# Reading an antibody interface on a Micromonospora flavin reductase

The starting design is an antibody Fv, a heavy and a light variable domain, with no settled position on its target, a flavin reductase from Micromonospora (possibly just one domain of it). Every structure and change in binding described here is predicted, and none is measured.

Target sequence: MIARPRPHLPMRPAWLCRNCAAPWPCGPAQLALAAEFYGHSIALAFYLAASMQEAIDDAYGLGLCPDLPALHARFLGWLSLARRSHR

Starting design: VH: EVQLVESGGGLVKPGGSLKLSCAASGFTFSKYAMSWVRQTPEKRLEWVATITSDGNKKYYPDSVKGRFTISRDNAKNSLYLQMSSLRSEDTAMYYCARITKLLGFIELMEYWGQGTSVTVSS VL: EIVLTQSPALMAASPGEKVTITCSVSLSSRYSLLFWYQQKSETSPKPWIYGAFILFSGVPVRFSGSGSGTSYSLTISSMEAEDAATYYCQQLSKRTRTFGGGTKLEIK

Here is the predicted structure of the unmutated complex.
């Protein structure tokens, strides 16, 4: 029996990938989300915006001061680039 | 190279006061939050204070709140700990530490000085 | 009120042995992060593991971290002489930093 690949899901409150330890969404998570939300790009954007808000809330719950522009670029910035890569 | 050098430790009687200093070099001091951590003779590590990079917010455990004050002078690349109403349980090696923000928000005490010794004894 | 209990307080291991050090947290919080530090004799602590399982830069891959909630572990897959040190866990929760009592690891 072939073991299933470990999913690339975030570990809260650090928001690191449980599989590869990279900041979530990691590269494989981005690919998986793009596939899951194929044809539903607005829904994906809402999902990632909600996830980003959860990460912001977690940072404040830890008593930390998150870098909001960096989090925005991390969670949402790849969506524009991914659409352009259709060339 | 990041360097943190503590000074100002010594022998002091219970109830006394002492001011510790930490001289920072090798990085832009004003960009980093800083902490004091002490290590008791029993080798226990205890967090003592944290100050934000701009100096506007300061945090303490209940064990030292009201007795210790952390401060910084960004123009002099210096961190301070003013200790008052000292007790025998405050006897420890005092380290300053630079806090590094990893991944946009994870705060880690990455660089530590060599420490300065404080002994509170009659 | 948060207490981190490390076990064992002292242990020894021969070269090549697997070593596991545990850290129990008295109170679990959604808003907490777990760290490990290594301290060698006469030196200050060094960051070793952050986010419970991520190795700090320069840490040998024979080290790993695991756990969640109230129970965490640091594991050395194959003990080497240079790994002899004291290891501390540390929790960050609501700007409060709490350390475990330490585990002194000696080479046999």
């Amino acid at each position: 029996m072939i073991a299933r690949p470990r999913p690339h899901l975030p570990m809260r409150p650090a928001w690191l990938c449980r599989n590869c330890a990279a900041p979530w969404p990691c590269g494989p998570a981005q690919l998986a989300l793009a596939a899951e939300f194929y044809g539903h790009s607005i829904a994906l954007a809402f999902y990632l915006a909600a996830s980003m808000q959860e990460a912001i809330d977690d940072a404040y719950g830890l008593g930390l001061c998150p870098d909001l522009p960096a989090l925005h670029a991390r969670f949402l910035g790849w969506l524009s680039l991914a659409r352009r890569s259709h060339r | 190279e990041v360097q943190l050098v503590e000074s100002g430790g010594g022998l002091v009687k219970p109830g006394g006061s002492l001011k510790l200093s930490c001289a920072a070099s090798g990085f832009t001091f004003s960009k980093y939050a800083m902490s004091w951590v002490r290590q008791t003779p029993e080798k226990r590590l205890e967090w003592v204070a944290t100050i934000t990079s701009d100096g506007n917010k300061k945090y303490y455990p209940d064990s030292v709140k009201g007795r210790f004050t952390i401060s910084r002078d960004n123009a002099k690349n210096s961190l301070y700990l003013q200790m008052s109403s000292l007790r025998s349980e405050d006897t420890a090696m005092y380290y300053c530490a630079r806090i590094t923000k990893l991944l946009g928000f994870i705060e880690l005490m990455e660089y530590w000085g060599q420490g300065t010794s404080v002994t509170v004894s009659s | 009120e948060i207490v981190l209990t490390q076990s064992p307080a002292l242990m020894a291991a021969s070269p090549g042995e697997k070593v596991t050090i545990t850290c129990s947290v008295s109170l679990s919080s959604r808003y907490s992060l777990l760290f490990w530090y290594q301290q060698k004799s006469e030196t200050s602590p060094k960051p070793w593991i952050y986010g419970a399982f991520i190795l700090f830069s320069g840490v040998p891959v024979r080290f790993s971290g695991s756990g969640s909630g109230t129970s965490y572990s640091l594991t050395i897959s194959s003990m080497e002489a240079e790994d002899a040190a004291t290891y501390y866990c540390q929790q960050l929760s609501k700007r409060t930093r709490t350390f475990g009592g330490g585990t002194k690891l000696e080479i046999k």

Residues are numbered sequentially along each chain, without an antibody numbering scheme. Each mutant is built on and compared with the working design, the best one so far.

## The light loops and heavy CDR-H3

Does light G51→K, in CDR-L2, affect binding?

Result: It seems to, as predicted binding weakens. Lysine adds bulk and charge where there was no side chain, but neither version docks convincingly, so contacts cannot explain the drop.

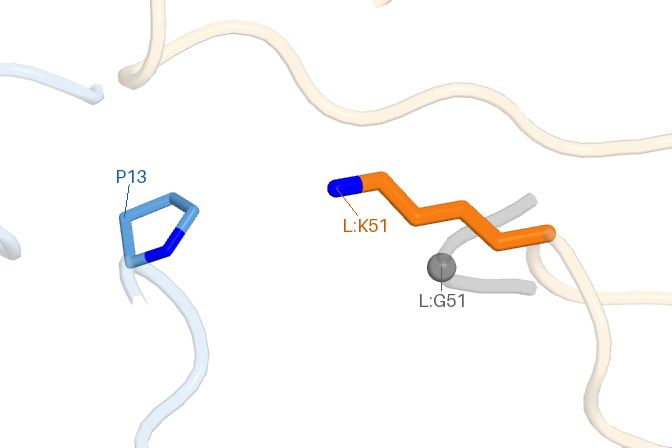
Light G51→K near target P13, with the old binder laid onto the new pose (old side chain gray, new orange, target residues blue). Only one of the repeated predictions is pictured each time, with dashes for its possible hydrogen bonds; only those that persist from model to model count as bonds in the text.

Do heavy G104→L and light S93→D improve affinity?

Result: No, predicted affinity drops. CDR-H3 loses a flexible glycine and CDR-L3 gains an acid. With no reliable pose, the cause stays open.

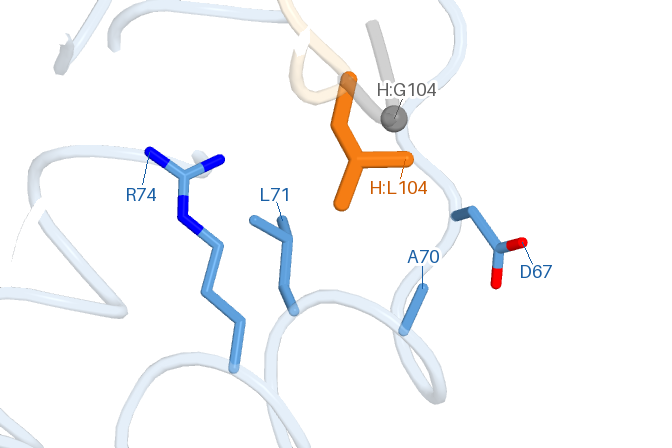
Heavy G104→L with target D67, A70, L71 and R74.

What is the verdict on light L33→R, in CDR-L1?

Result: Unfavourable; modelled binding goes down. The position may prefer a hydrophobic side chain to a charged one, but there is no trustworthy pose to check.

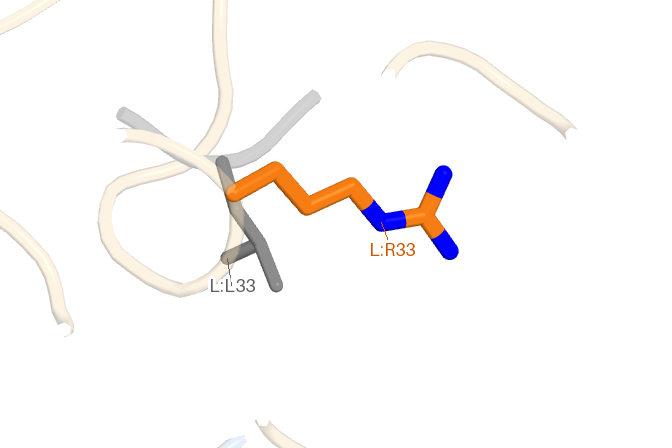
Light L33→R, with the old binder laid onto the new pose and no target residue close enough to draw.

Do light S93→I and R95→K, both in CDR-L3, change binding?

Result: Apparently so, with weaker binding predicted. One adds a branched hydrophobic group and the other keeps a positive charge. The placement remains too uncertain to say why they lose.

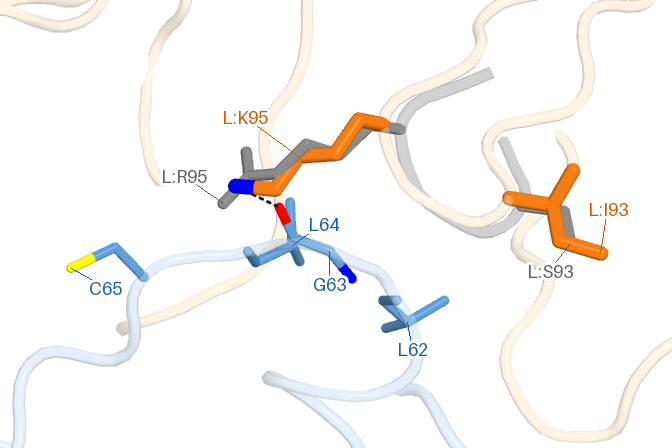
Light R95→K and S93→I with target L62, G63, L64 and C65.

Do heavy I106→M and light S32→L raise affinity?

Result: Yes, predicted affinity improves, and a credible pose appears. Heavy M106, in CDR-H3, rests against A14 and L16 in a target loop, while light L32, in CDR-L1, grazes target P13 and L62. Flexible methionine and nonpolar leucine plausibly suit this greasy surface, though their contributions cannot be separated. Both enter the working design.

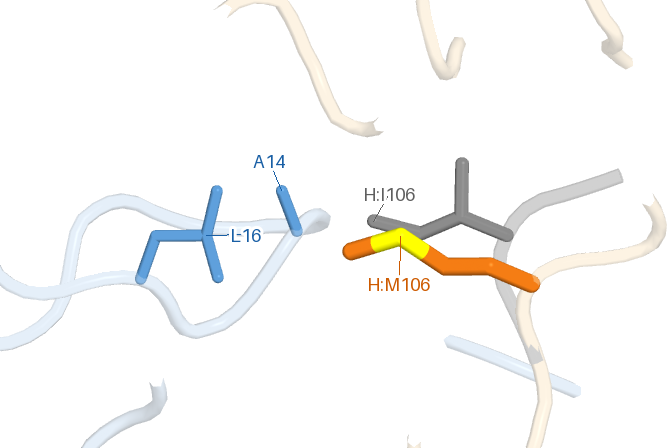
Heavy I106→M with target A14 and L16.

## Around the target's D58–D67 stretch

How do heavy G104→R and light Y31→R fare?

Result: Unfavourably; predicted binding falls sharply and the pose becomes unreliable. In the working design, heavy G104 makes a backbone-to-backbone hydrogen bond with target D67, and light Y31 lies against the target helix at D58, G61 and L62. Arginines might seem natural partners for those aspartates, but a close backbone approach may leave little room, and the helix may prefer a ring.

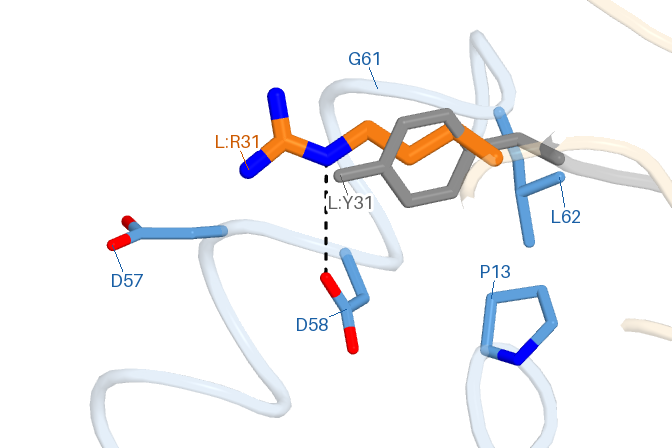
Light Y31→R with target P13, D57, D58, G61 and L62.

Does light R95→G affect binding?

Result: It seems to, as predicted binding improves. The arginine's contact with target G63 goes, but the backbone hydrogen bond to target L62 survives. Light L92 now also leans on L62, while heavy F105 loses target L64. Glycine may let CDR-L3 settle more comfortably at a position that works through its backbone. The mutation is kept.

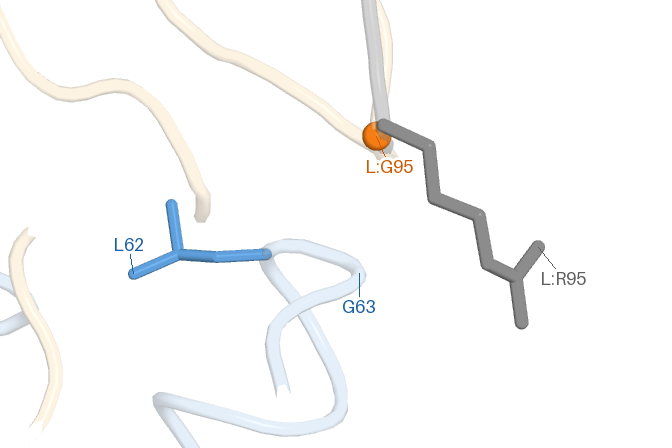
Light R95→G with target L62 and G63.

Do heavy L103→I and light Y31→S improve affinity?

Result: No, predicted affinity drops steeply. Heavy I103 keeps target P23 and adds L16 and A22, but loses its backbone hydrogen bond to target R74. Light S31 trades packing against target D58 for a hydrogen bond to its backbone.

Nearby, heavy K101 and G104 lose their hydrogen bonds to the backbone of target C65 and D67, and heavy F105 leaves target P66. This suggests that CDR-H3 has shifted, though either mutation could be responsible.

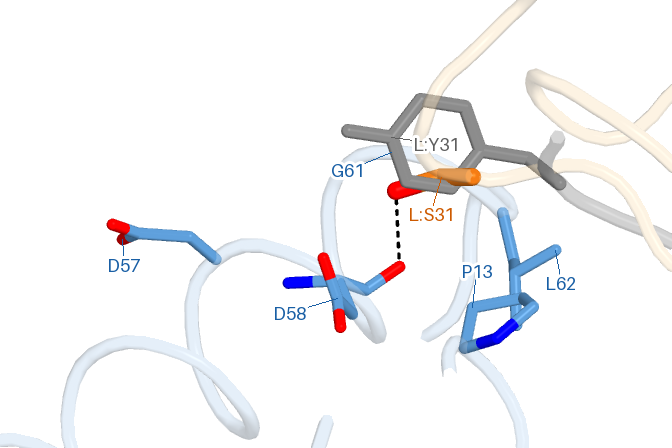
Light Y31→S with target P13, D57, D58, G61 and L62.

## The nonpolar patches and their edges

What is the verdict on light F53→N with light L92→S?

Result: Unfavourable; modelled binding goes far down, with no dependable pose. Light F53, in CDR-L2, covers target M11, L16 and A21 in the working design, and light L92 covers target L62 and L64. Smaller polar side chains probably serve these hydrophobic patches poorly.

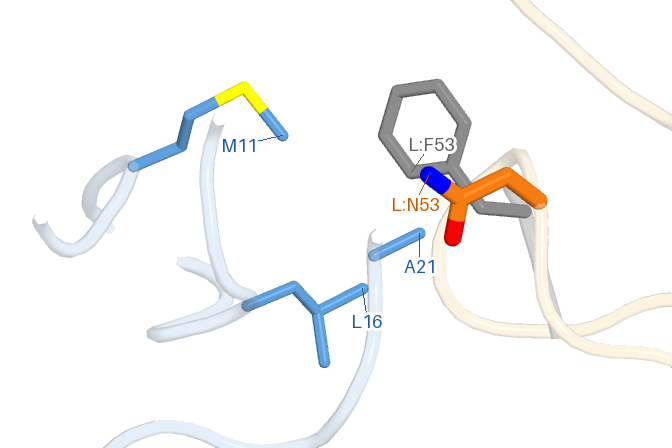
Light F53→N with target M11, L16 and A21, the mutant laid onto the earlier design's pose.

Do heavy E107→I and light L92→W make a difference?

Result: They seem to, as predicted binding weakens greatly and the docking becomes uncertain. Both original residues touch target L64, and light L92 also meets L62. More hydrophobic bulk is no guarantee of a better fit: tryptophan may crowd the spot, or glutamate may help hold CDR-H3 in shape.

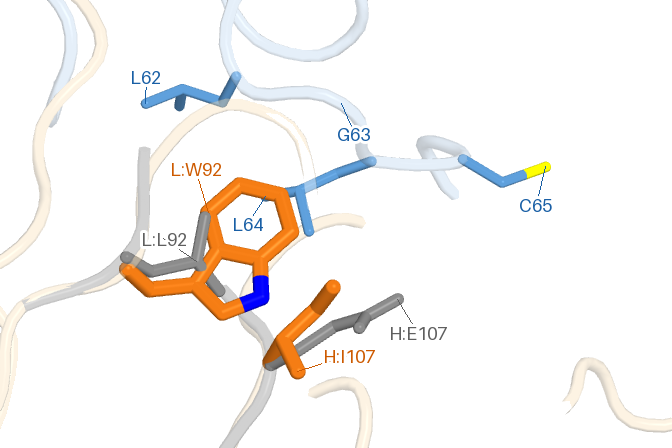
Light L92→W and heavy E107→I with target L62, G63, L64 and C65, the mutant laid onto the earlier design's pose.

Do light Y31→H and I54→A increase affinity?

Result: Yes, predicted affinity improves. Histidine keeps a ring against target D58, G61 and L62 and adds a hydrogen bond to D58. In CDR-L2, light I54 had pressed on target L16, whereas alanine only brushes L16 and A21. Heavy F105 gains target W15, and heavy M106 loses L16.

A ring that also hydrogen-bonds is an attractive explanation, but the smaller residue at light 54 may matter too. Both mutations are carried forward.

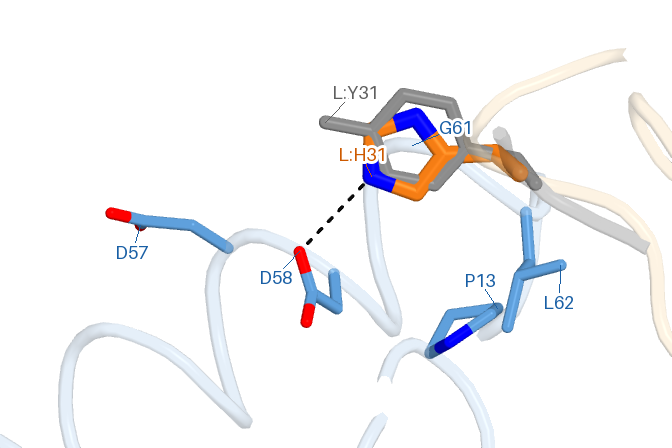
Light Y31→H with target P13, D57, D58, G61 and L62.

## Heavy 105 and 106 and the periphery

How do heavy M106→L and light T96→R fare?

Result: Neutral; predicted binding is flat. Leucine sits on target A14 as methionine does, and light 96, in CDR-L3, has no lasting target contact either way. Heavy F105 picks up target L71 without evident benefit, and the working design stands.

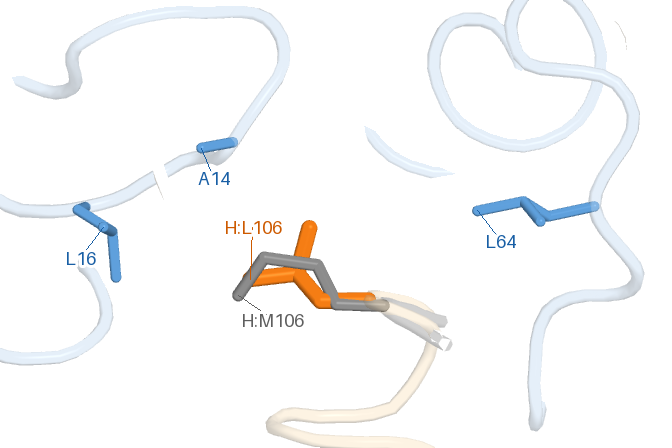
Heavy M106→L with target A14, L16 and L64.

Do heavy F105→K and M106→L affect binding?

Result: They seem to, with a large predicted loss. Heavy F105 bridges target A14, W15, A59, L62 and P66, whereas lysine retains only W15. Heavy 106 comes off target A14, and heavy K101 loses its bond to target C65, although light F53 reaches target R18. Since heavy L106 is tolerated in the previous mutant, putting a charge into this nonpolar cluster is the likelier cause, though it is not tested alone.

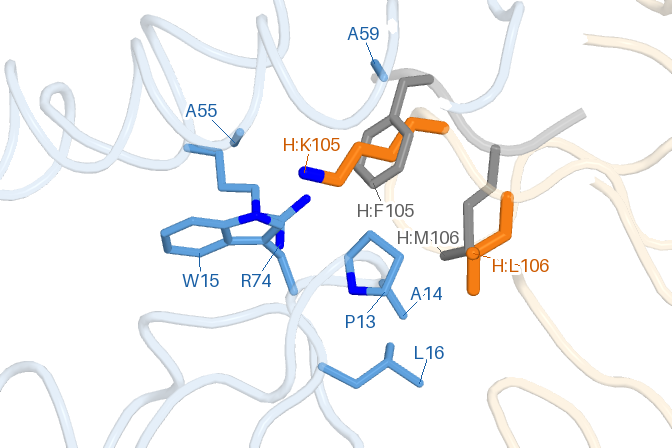
Heavy F105→K and M106→L with target P13, A14, W15, L16, A55, A59 and R74.

Do heavy K31→S and M106→L improve affinity?

Result: No, predicted affinity is steady. Heavy 31, in CDR-H1, makes no stable target contact before or after, and heavy L106 still meets target A14. Added contacts from heavy F105 to target L71 and light F53 to target R18 bring no clear gain, and neither mutation is kept.

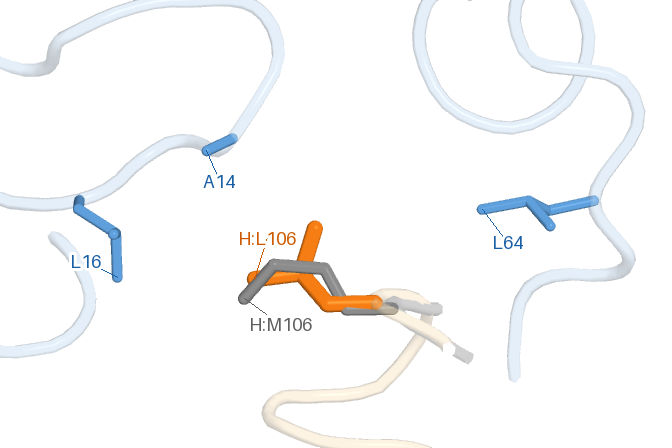
Heavy M106→L with target A14, L16 and L64.

What is the verdict on light T96→R alone?

Result: Neutral; modelled binding is flat. Neither side chain engages the target consistently, which probably explains why the added charge matters so little. Threonine stays.

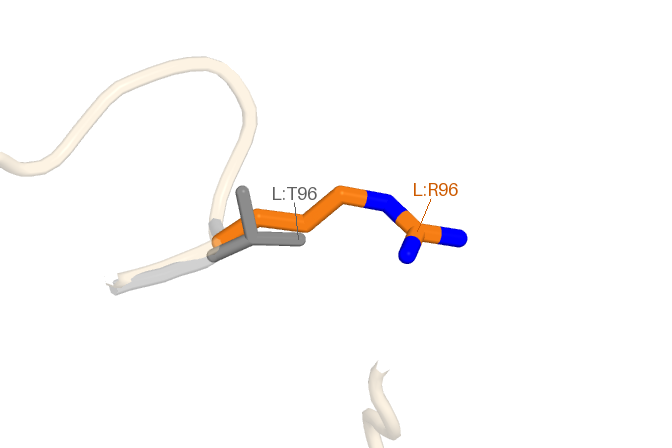
Light T96→R, with no target residue close enough to draw.

Do heavy M106→L and light F56→A alter binding?

Result: They don't appear to, in the prediction. Heavy 106 holds on to target A14, and light F53 again reaches target R18. Light 56, in CDR-L2, has no persistent target contact, so its ring seems dispensable. The working design is unchanged.

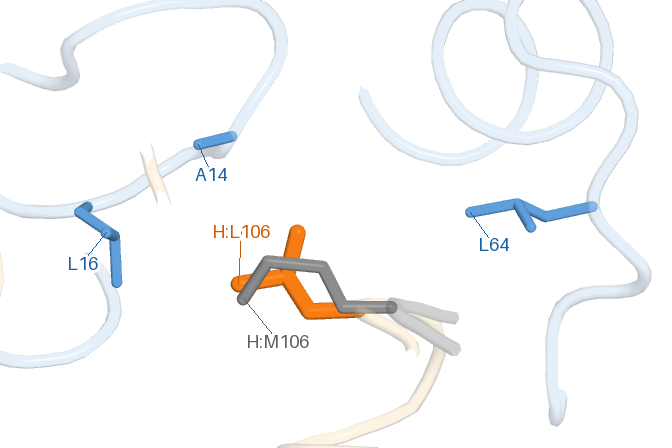
Heavy M106→L with target A14, L16 and L64.

## The light framework, CDR-L3 and CDR-L1

Do light Y50→I and S93→Y raise affinity?

Result: No, predicted affinity drops sharply. Before and after, framework position 50 only skims target L16, and position 93 only skims target L62. Those contacts do not explain the loss. Light H31 does lose its hydrogen bond to target D58, hinting at an indirect disturbance of the loops.

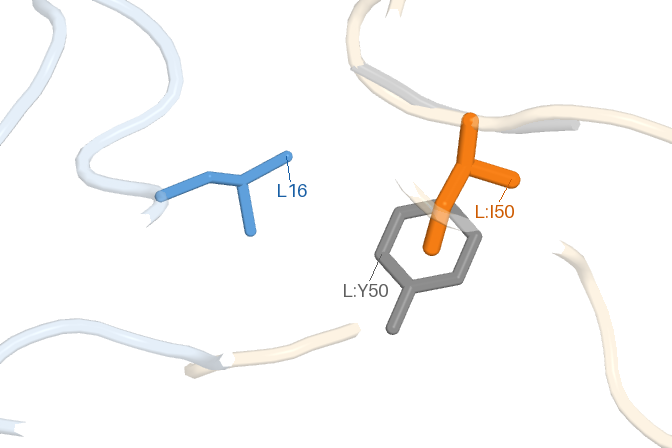
Light Y50→I with target L16.

How do light H31→S and L33→W fare?

Result: Unfavourably; predicted binding goes far down, and no reliable pose remains. Serine gives up the histidine ring that packs on the target helix and bonds to D58. Tryptophan may be too large where light L33 fits against target P13, A14 and L62. Either could account for the loss.

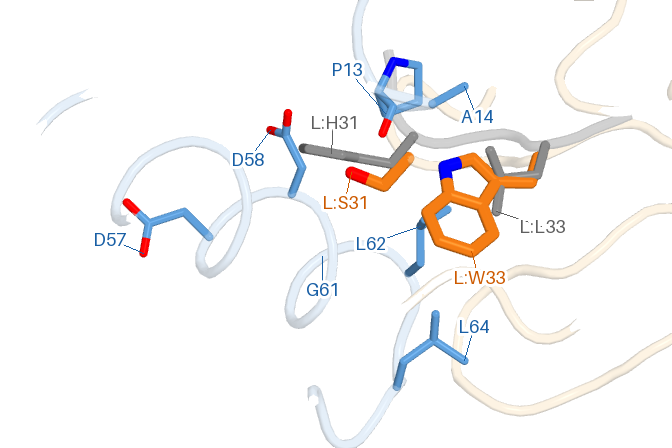
Light H31→S and L33→W with target P13, A14, D57, D58, G61, L62 and L64.

## What this target wants

The best design overall carries heavy I106→M and light Y31→H, S32→L, I54→A and R95→G. It is predicted to bind far better than the start, with moderate confidence in its interface.

Final design: VH: EVQLVESGGGLVKPGGSLKLSCAASGFTFSKYAMSWVRQTPEKRLEWVATITSDGNKKYYPDSVKGRFTISRDNAKNSLYLQMSSLRSEDTAMYYCARITKLLGFMELMEYWGQGTSVTVSS VL: EIVLTQSPALMAASPGEKVTITCSVSLSSRHLLLFWYQQKSETSPKPWIYGAFALFSGVPVRFSGSGSGTSYSLTISSMEAEDAATYYCQQLSKGTRTFGGGTKLEIK

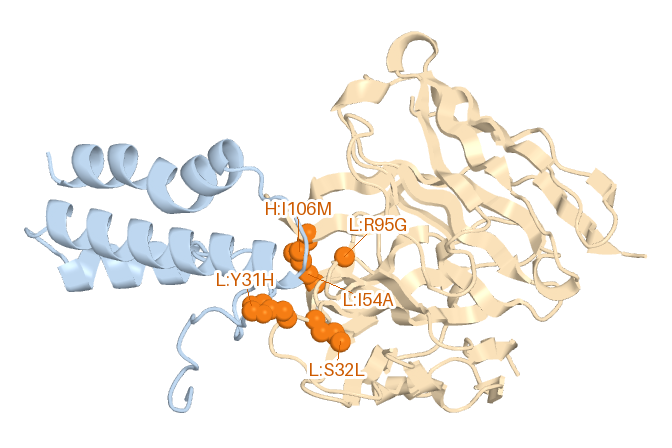
The whole final complex, with the target pale blue, the binder pale orange and side chains that differ from the start as orange spheres.

The predictions favor well-fitted nonpolar side chains over the target's M11–L16 loop and around its L62, L64 and P66. Heavy F105 spans both regions, supported by leucines at light 33 and 92 and by light F53 on target M11. At heavy 106, methionine or leucine serves against target A14.

They also favor a few precise polar contacts. Light 31 does best with histidine, whose ring both packs on and bonds to target D58. Heavy K101 bonds to the backbone of target C65, while the backbones of heavy L103 and G104 bond to target R74 and D67. Light K94 and G95 pair with the backbone of target L62, and glycine outperforms arginine at 95. Heavy E107 rests on target L64.

The changes to avoid, mostly inferred from paired mutations, are charged or small polar residues on the hydrophobic patches, tryptophan in place of the fitted leucines, bulk at heavy 104 and loss of the ring at light 31. Faint contact does not make a position safe, as the light 50 and 93 pair shows. The substitutions tried at heavy 31 and light 56 and 96 leave predicted binding about the same.